User: A tryptophan on a helix, flanked by aspartates, marks this site on a 2Fe-2S ferredoxin from Alphaproteobacteria. What makes a nanobody suit it?

The target is: MIHLRPHHLLCLLTYVGKGYSPDFVQNYDRIAGRMSEGEEIEIVDGPDDICAPLLTEDGAHCHGDSVGARDALAARDAGAWLGLEITVGVRLTLNATRLSQLRAGFASGHVRIACQGCDWADLCTDVAQGGFAGVRLTGAL

The starting nanobody is: DVQLQASGGGSVQAGGSLRLSCVASQNIDDFIYMGWYRQVPGSQRERVALIANELIRYAGSVEGRFTISRDNAKNSIYLQMNNLKPEDSAVYYCRAFLRSSYWGQGTQVTVSS

Modelled complex:
């Protein structure tokens, strides 16, 4: 079971192997691989499995107030786009169909309100505009 | 703390070329991405070019005329600007993102017709 906060559903769409540290990237690659093999996700409201390497560093920011607002926007937008309820405790799988739908909504801007003011946003936009070349998350069949 | 120093701006006639440089205070492989932005007074900063390993993207208005590159040994990125137009006149800033965004102080580019 992968524990994932809602706005990381969006971040994973454009993940190309860049991150805050080598340990963060190694963990992110592992999670992306498990999701690509069809492992189920449980939605959480706190630091998640992607954040785990940051929880041991000075100045860990996975508990910031603005992160909760991004989660709420991501859950609303992804939920509406997929026709699913995305709330804490919900379990889902990102199969190839759902992943393709989310990427289409991301590229069009319909599921990206949570990305406003995020320093990652320019990279994520460029990955999406490049057709998601080099992304590490693939869909299970 | 990361420091970025941008240089290479100046005045040129339309059709001319300039090469901007941005030197970082640390290894540029550490950054998630780096890029060049530009700003005219009264407007928001506009992304011009972005580089993240093999991913390179340009604003549509400069594609084919501008080239971003990096030199890891010098902790530097560059923007080669060819066939400059008056609308390219702006202050150019370099950006690096890791845990926060870091900005250079900017270098003025002025293109006269």
């Amino acid at each position: 079971m992968i524990h994932l906060r809602p706005h990381h559903l969006l971040c994973l769409l454009t993940y190309v192997g860049k991150g805050y540290s080598p340990d963060f990237v190694q963990n992110y690659d592992r999670i992306a691989g498990r999701m690509s093999e069809g492992e189920e996700i449980e939605i959480v409201d706190g630091p998640d499995d992607i954040c785990a390497p940051l929880l041991t560093e000075d100045g860990a920011h996975c508990h910031g107030d603005s992160v909760g607002a991004r989660d709420a926007l991501a859950a609303r937008d992804a939920g509406a786009w997929l026709g699913l309820e995305i709330t804490v405790g919900v379990r889902l799988t990102l199969n190839a169909t759902r992943l393709s739908q989310l990427r289409a909504g991301f590229a069009s801007g319909h599921v990206r309100i949570a990305c406003q003011g995020c320093d990652w946003a320019d990279l994520c936009t460029d990955v999406a505009q490049g057709g998601f070349a080099g992304v590490r998350l693939t869909g299970a069949l | 703390d990361v420091q970025l120093q941008a240089s290479g701006g100046g005045s040129v006639q339309a059709g001319g070329s300039l090469r901007l440089s941005c030197v970082a205070s640390q290894n540029i492989d550490d950054f998630i991405y780096m890029g060049w932005y530009r700003q005219v007074p009264g407007s928001q900063r506009e992304r011009v070019a972005l580089i993240a390993n093999e991913l390179i993207r340009y604003a549509g208005s400069v594609e084919g005329r501008f080239t971003i590159s990096r030199d890891n040994a010098k902790n530097s990125i560059y923007l080669q600007m060819n066939n400059l137009k008056p609308e390219d006149s702006a202050v150019y800033y370099c950006r690096a993102f890791l845990r926060s965004s870091y900005w250079g102080q900017g270098t003025q580019v002025t293109v006269s017709s």

Advisor: That residue is the target's Trp120. Its neighbors Asp119, Asp122 and Asp126 form an acidic patch, while a loop supplies Lys18 and Tyr20. All structures and binding outcomes here are computational estimates, and none has been measured. Numbering runs sequentially along each chain, with no antibody scheme. Each variant is compared with the parent, the best design so far.

User: What do A52T in CDR2 and R99F in CDR3 do?

Advisor: Computed binding goes down sharply. In the parent, Ala52 just grazes the target's Leu123, while Arg99 lies against the target's Tyr20 and forms a salt bridge with its Glu57. Phenylalanine cannot keep that bridge, and threonine adds bulk, but the variant has no reliable pose to show which matters.

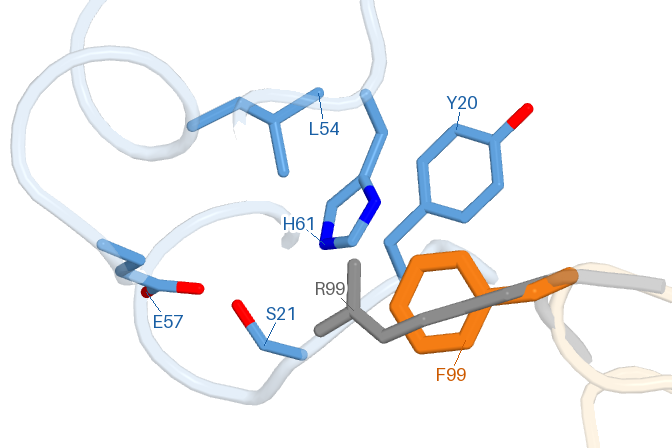
R99F near the target's Tyr20, Glu57 and His61, with the old side chain gray, the new one orange and target residues blue. Throughout, dashed lines are the polar contacts of just the one model drawn; the text follows the consensus of the predictions, so the two can differ.

User: How about L55V in CDR2 with S100H in CDR3?

Advisor: The calculation disfavors the pair. The binder's Leu55 only brushes the target's Leu123 and Val127, and its Ser100 hardly reaches the target's Asp119. Such faint contacts do not explain the loss, and the variant's placement is uncertain.

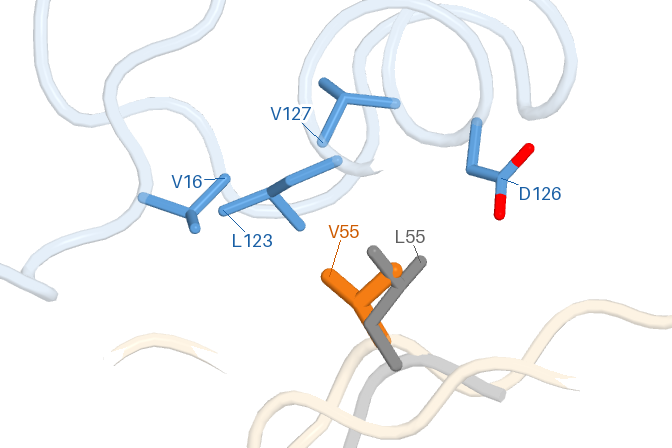
L55V beside the target's Val16, Leu123 and Val127.

User: And Y33F in CDR1 with F97Y in CDR3?

Advisor: This variant is less likely to bind, by the model, and has no dependable pose. The binder's Tyr33 hydrogen-bonds to the backbone of the target's Asp119 and rests on Leu123, while its Phe97 sits against the target's Asp119 and Trp120. Removing a bonding hydroxyl from one ring or adding a hydroxyl to the other could be costly.

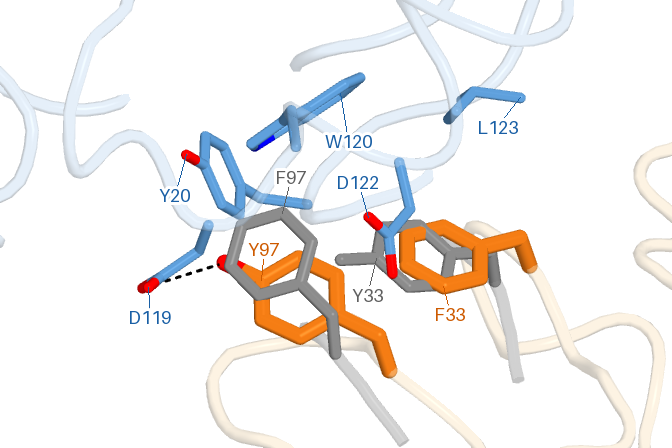
Y33F and F97Y around the target's Asp119, Trp120 and Leu123.

User: What comes of F31R in CDR1 and L50Y in CDR2?

Advisor: They are predicted to diminish binding greatly. The parent's Phe31 bonds through its backbone to the target's Lys18, and Leu50 nestles against the target's Asp122 and Leu123. Arginine might be repelled by the lysine, or tyrosine might crowd the helix, though no trustworthy pose supports either guess.

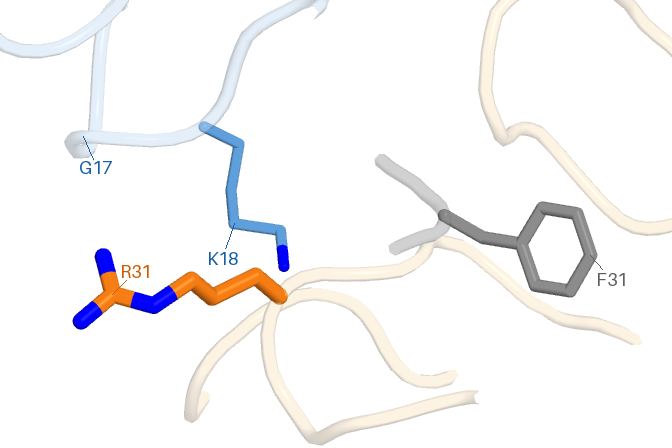
F31R near the target's Gly17 and Lys18, with the variant laid onto the parent's pose.

User: Suppose F31G is paired with R57K in CDR2.

Advisor: Again, computed binding falls steeply, and the model cannot settle on a pose. Glycine keeps the backbone that bonds to the target's Lys18 but may loosen CDR1. Lysine keeps the charge of the binder's Arg57 but may fit differently against the target's Asp126 and Gln129.

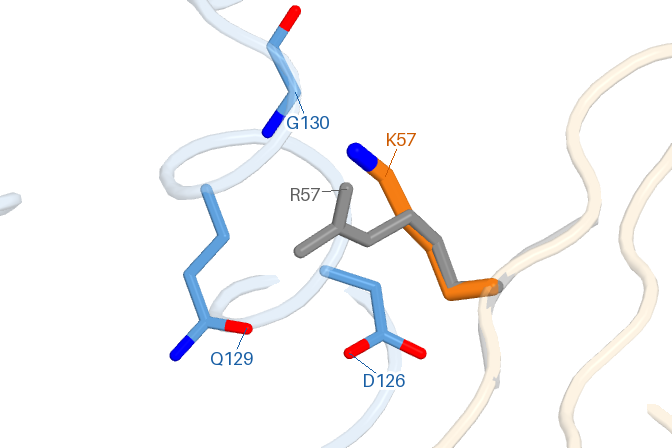
R57K by the target's Asp126 and Gln129, with the variant overlaid on the parent's pose.

User: What about Y33D and F97L?

Advisor: These are disfavored by the calculation, with no clear placement. The binder gives up aromatic rings that meet the target's Asp119, Trp120 and Leu123. Aspartate also brings negative charge toward an acidic surface, a plausible liability.

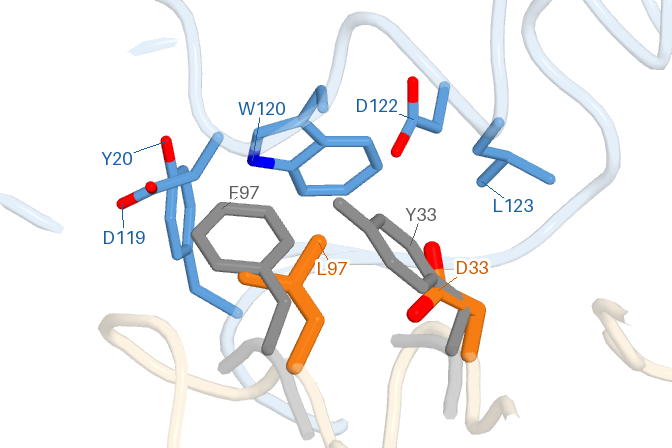
Y33D and F97L near the target's Asp119, Trp120, Asp122 and Leu123.

User: How does I28V in CDR1 fare with R57F?

Advisor: The variant is more likely to bind, by the model, and becomes the parent. Neither residue at binder position 28 touches the target steadily. Arg57 lies against the target's Asp126 and Gln129, whereas Phe57 covers Asp126 and Val127, suggesting that a ring suits this partly nonpolar stretch of helix. Elsewhere, the binder's Asp29 and Ser101 gain backbone hydrogen bonds to the target's Lys18 and Asp119, respectively, and its Leu55 meets the target's Val16. The credit belongs to the pair.

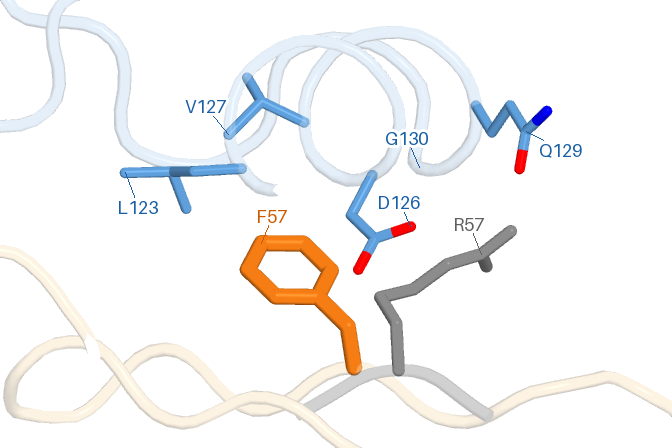
R57F alongside the target's Asp126, Val127 and Gln129.

User: What happens with R95Y and L98Y, both in CDR3?

Advisor: The calculation strongly disfavors them and yields no convincing pose. The parent's Arg95 forms salt bridges with the target's Asp119 and Asp122, which a neutral tyrosine cannot do. Leu98 leans on the target's Tyr20, where a larger ring may fit poorly.

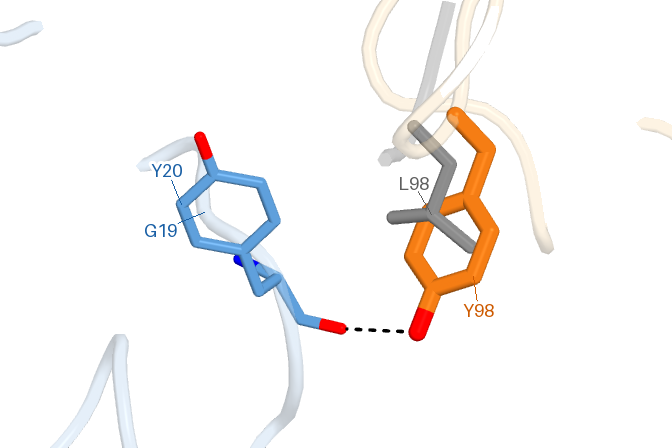
L98Y next to the target's Gly19 and Tyr20.

User: And I32N in CDR1 with F97W?

Advisor: Binding is predicted to drop a long way, leaving the pose unresolved. The parent's Ile32 fits against the target's Lys18, Gly19, Tyr20 and Trp120, and Phe97 touches that same tryptophan. Polar asparagine may suit this aromatic surface badly, and a bulkier residue at 97 may lack room.

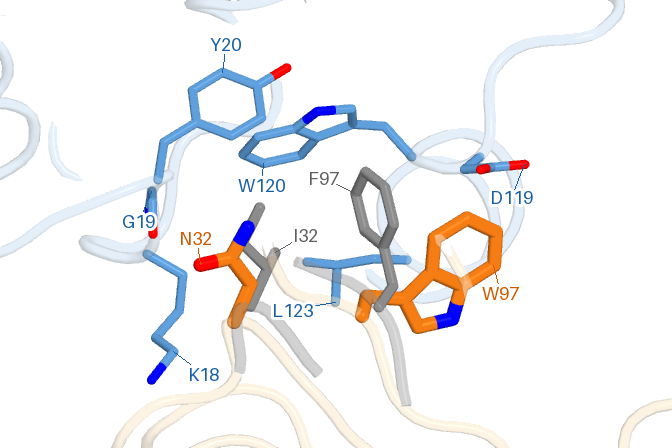
I32N and F97W near the target's Tyr20, Asp119 and Trp120, with the variant set onto the parent's pose.

User: What do S100G and S101T do in CDR3?

Advisor: Computed binding goes up substantially, making this the new parent. Gly100, like the serine it replaces, only skims the target's Asp119. Thr101 keeps a hydrogen bond to that aspartate but loses the backbone bond Ser101 makes. The contacts do not account for the gain; perhaps the loop adopts its bound shape more easily.

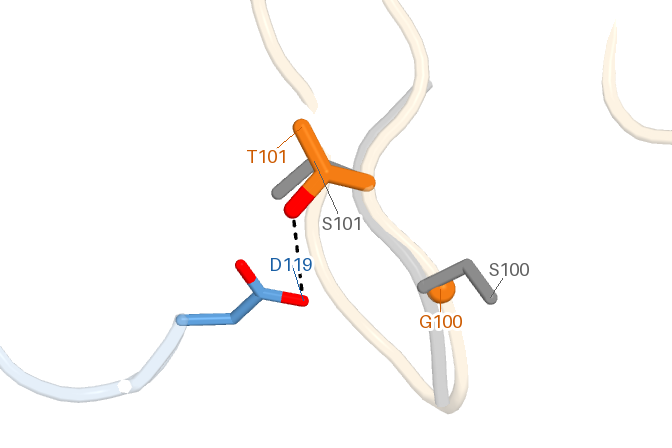
S100G and S101T beside the target's Asp119.

User: How do I32Y and F97M compare?

Advisor: By the model, this variant is far less likely to bind, and its position is uncertain. The parent's Ile32 contacts the target's Gly19, Tyr20 and Trp120, a space that tyrosine may overfill. Methionine replaces Phe97's flat face against the target's Trp120 with a flexible chain.

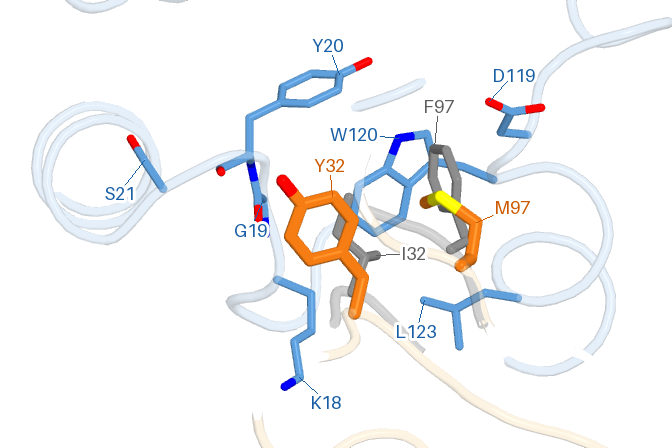
I32Y and F97M around the target's Gly19, Tyr20 and Trp120.

User: What about R95D with F97L?

Advisor: The pair is heavily disfavored by the calculation, with no credible pose. Aspartate reverses the charge that pairs the binder's Arg95 with the target's Asp119 and Asp122, so repulsion is a reasonable inference. The simultaneous loss of the Phe97 ring may contribute.

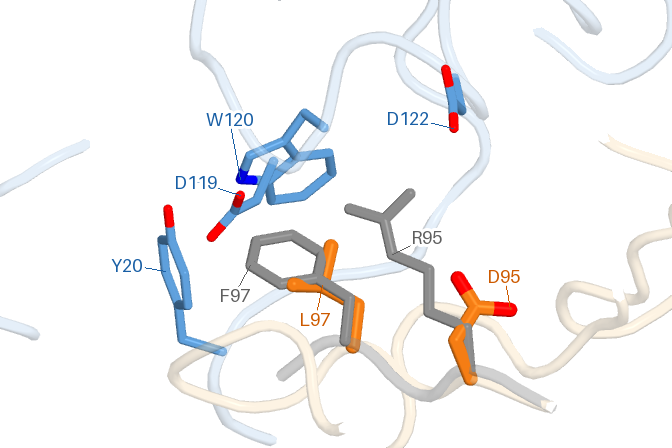
R95D and F97L near the target's Asp119, Trp120 and Asp122, with the variant superimposed on the parent's pose.

User: And R95K with R99F?

Advisor: Together they are predicted to boost binding, and both carry forward. Lys95 retains the salt bridge to the target's Asp122 but not to Asp119. Phe99 gives up the bridge to the target's Glu57, stays against Tyr20 and adds His61, so aromatic packing may compensate. The binder's Leu50 also gains contact with the target's Leu123. R99F is therefore tolerated here, and its earlier poor showing may reflect A52T or the different parent.

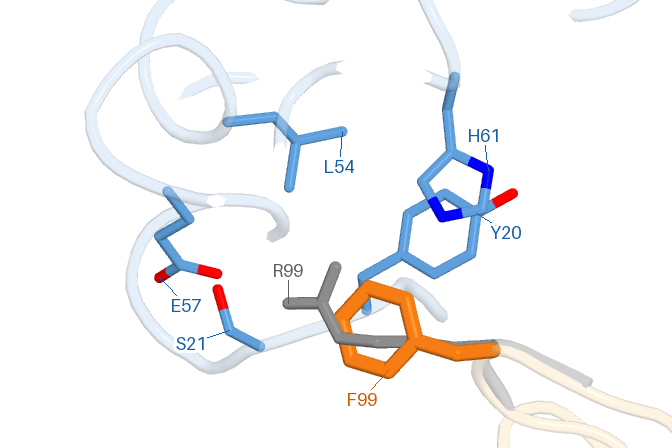
R99F among the target's Tyr20, Glu57 and His61.

User: What is the effect of L50H with F97Y?

Advisor: Computed binding declines markedly, and no firm pose emerges. Histidine puts a polar ring where the binder's Leu50 meets the target's Asp122 and Leu123. Tyrosine adds a hydroxyl where Phe97 meets the target's Asp119 and Trp120. Either could upset a close fit.

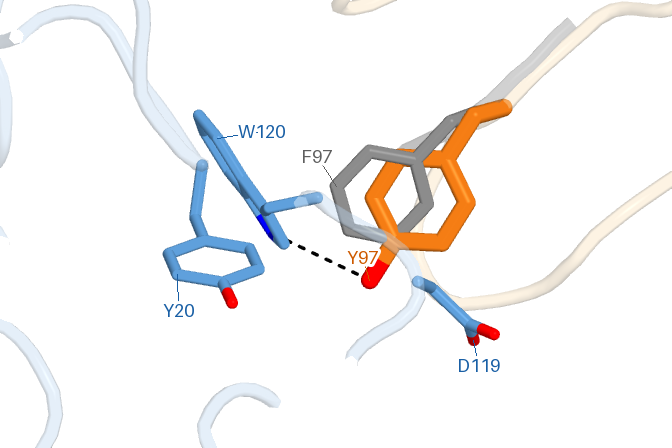
F97Y by the target's Tyr20, Asp119 and Trp120.

User: How about F57V with F97L?

Advisor: The model makes this variant much less likely to bind. Val57 still touches the target's Asp126 but no longer reaches Val127. Leu97 keeps Phe97's partners, the target's Asp119 and Trp120, though perhaps with less surface. CDR2's other contacts shift too: Asn53 trades its hydrogen bond to the target's Lys18 for one to the Val16 backbone, and the binder's Leu55 moves from the target's Val16 to Val127. Smaller side chains seem to fill the site less well.

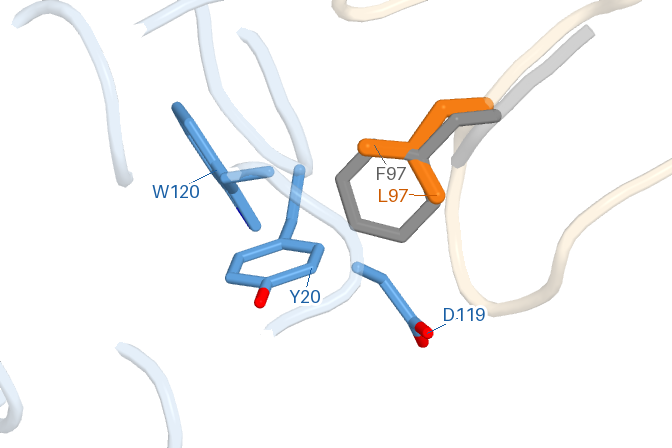
F97L against the target's Asp119 and Trp120, near Tyr20.

User: What do D29Y in CDR1 and N53D in CDR2 give?

Advisor: They are predicted to diminish binding. Asp53 stays against the target's Lys18, forming a salt bridge in place of Asn53's hydrogen bond, and the binder's Tyr33 gains contact with the target's Asp122. However, Tyr29 loses Asp29's backbone bond to that lysine and scarcely touches it. A new salt bridge does not guarantee a better prediction.

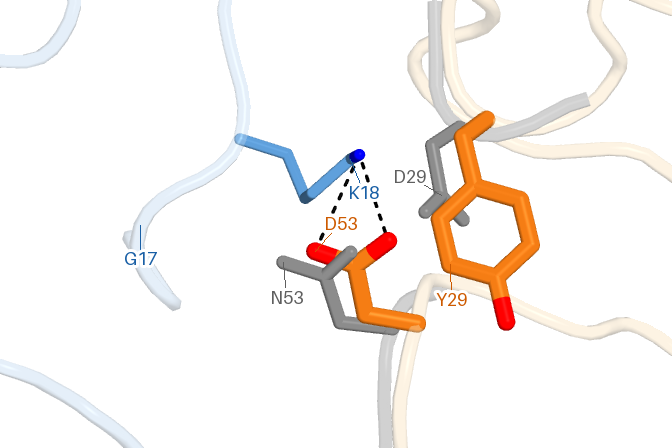
D29Y and N53D near the target's Gly17 and Lys18.

User: And Y33D with L98F?

Advisor: Computed binding goes down by a wide margin, without a secure pose. Aspartate again replaces Tyr33's ring and hydroxyl with a negative charge near the target's Asp119 and Asp122. Phenylalanine may crowd the target's Tyr20, where the binder's Leu98 sits, but the effects cannot be separated.

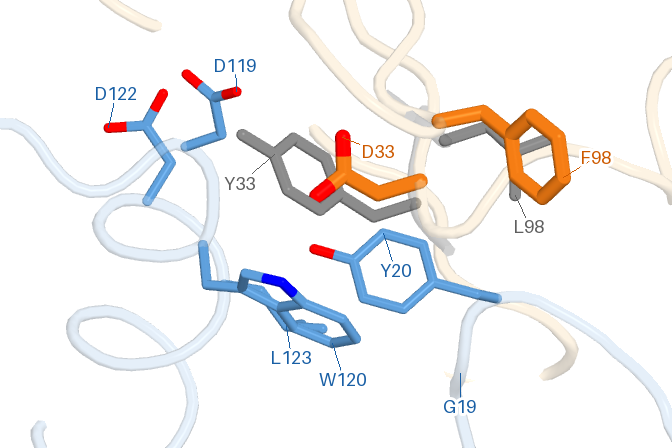
Y33D and L98F near the target's Tyr20, Asp119 and Asp122.

User: Which design is best overall?

Advisor: The one carrying I28V, R57F, R95K, R99F, S100G and S101T. The calculation favors it strongly over the start and models its interface with confidence.

Its sequence is: DVQLQASGGGSVQAGGSLRLSCVASQNVDDFIYMGWYRQVPGSQRERVALIANELIFYAGSVEGRFTISRDNAKNSIYLQMNNLKPEDSAVYYCKAFLFGTYWGQGTQVTVSS

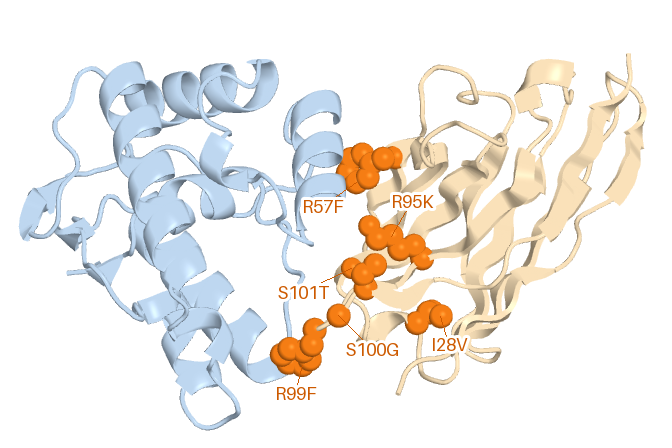
The final complex, with the target pale blue, the binder pale orange and side chains that differ from the start as orange spheres.

User: So what does this target want from a binder?

Advisor: The predictions favor positive charge and hydrogen-bond donors facing the acidic patch. The binder's Lys95 pairs with the target's Asp122, and its framework Arg47 with Asp122 and Asp126. Its Tyr37 bonds to the target's Asp122, and its Tyr33 to the Asp119 backbone. On the target's loop, Lys18 is held by the binder's Asn53 and the backbones of Asp29 and Phe31.

They also favor well-fitted nonpolar side chains: the binder's Ile32 and Phe97 on the target's Trp120, Leu98 and Phe99 on its Tyr20, Leu50 on its Leu123, and Phe57 on its Val127. Glycine and threonine at binder positions 100 and 101 are favored together.

Substitutions always come in pairs here, so individual effects remain inferred. With that caution, the predictions argue against acidic residues at binder positions 33 and 95, losing the positive charge at 95, larger or polar residues at 32 and 50, aromatic rings at 98, and replacing Phe97, since every variant that does so is disfavored.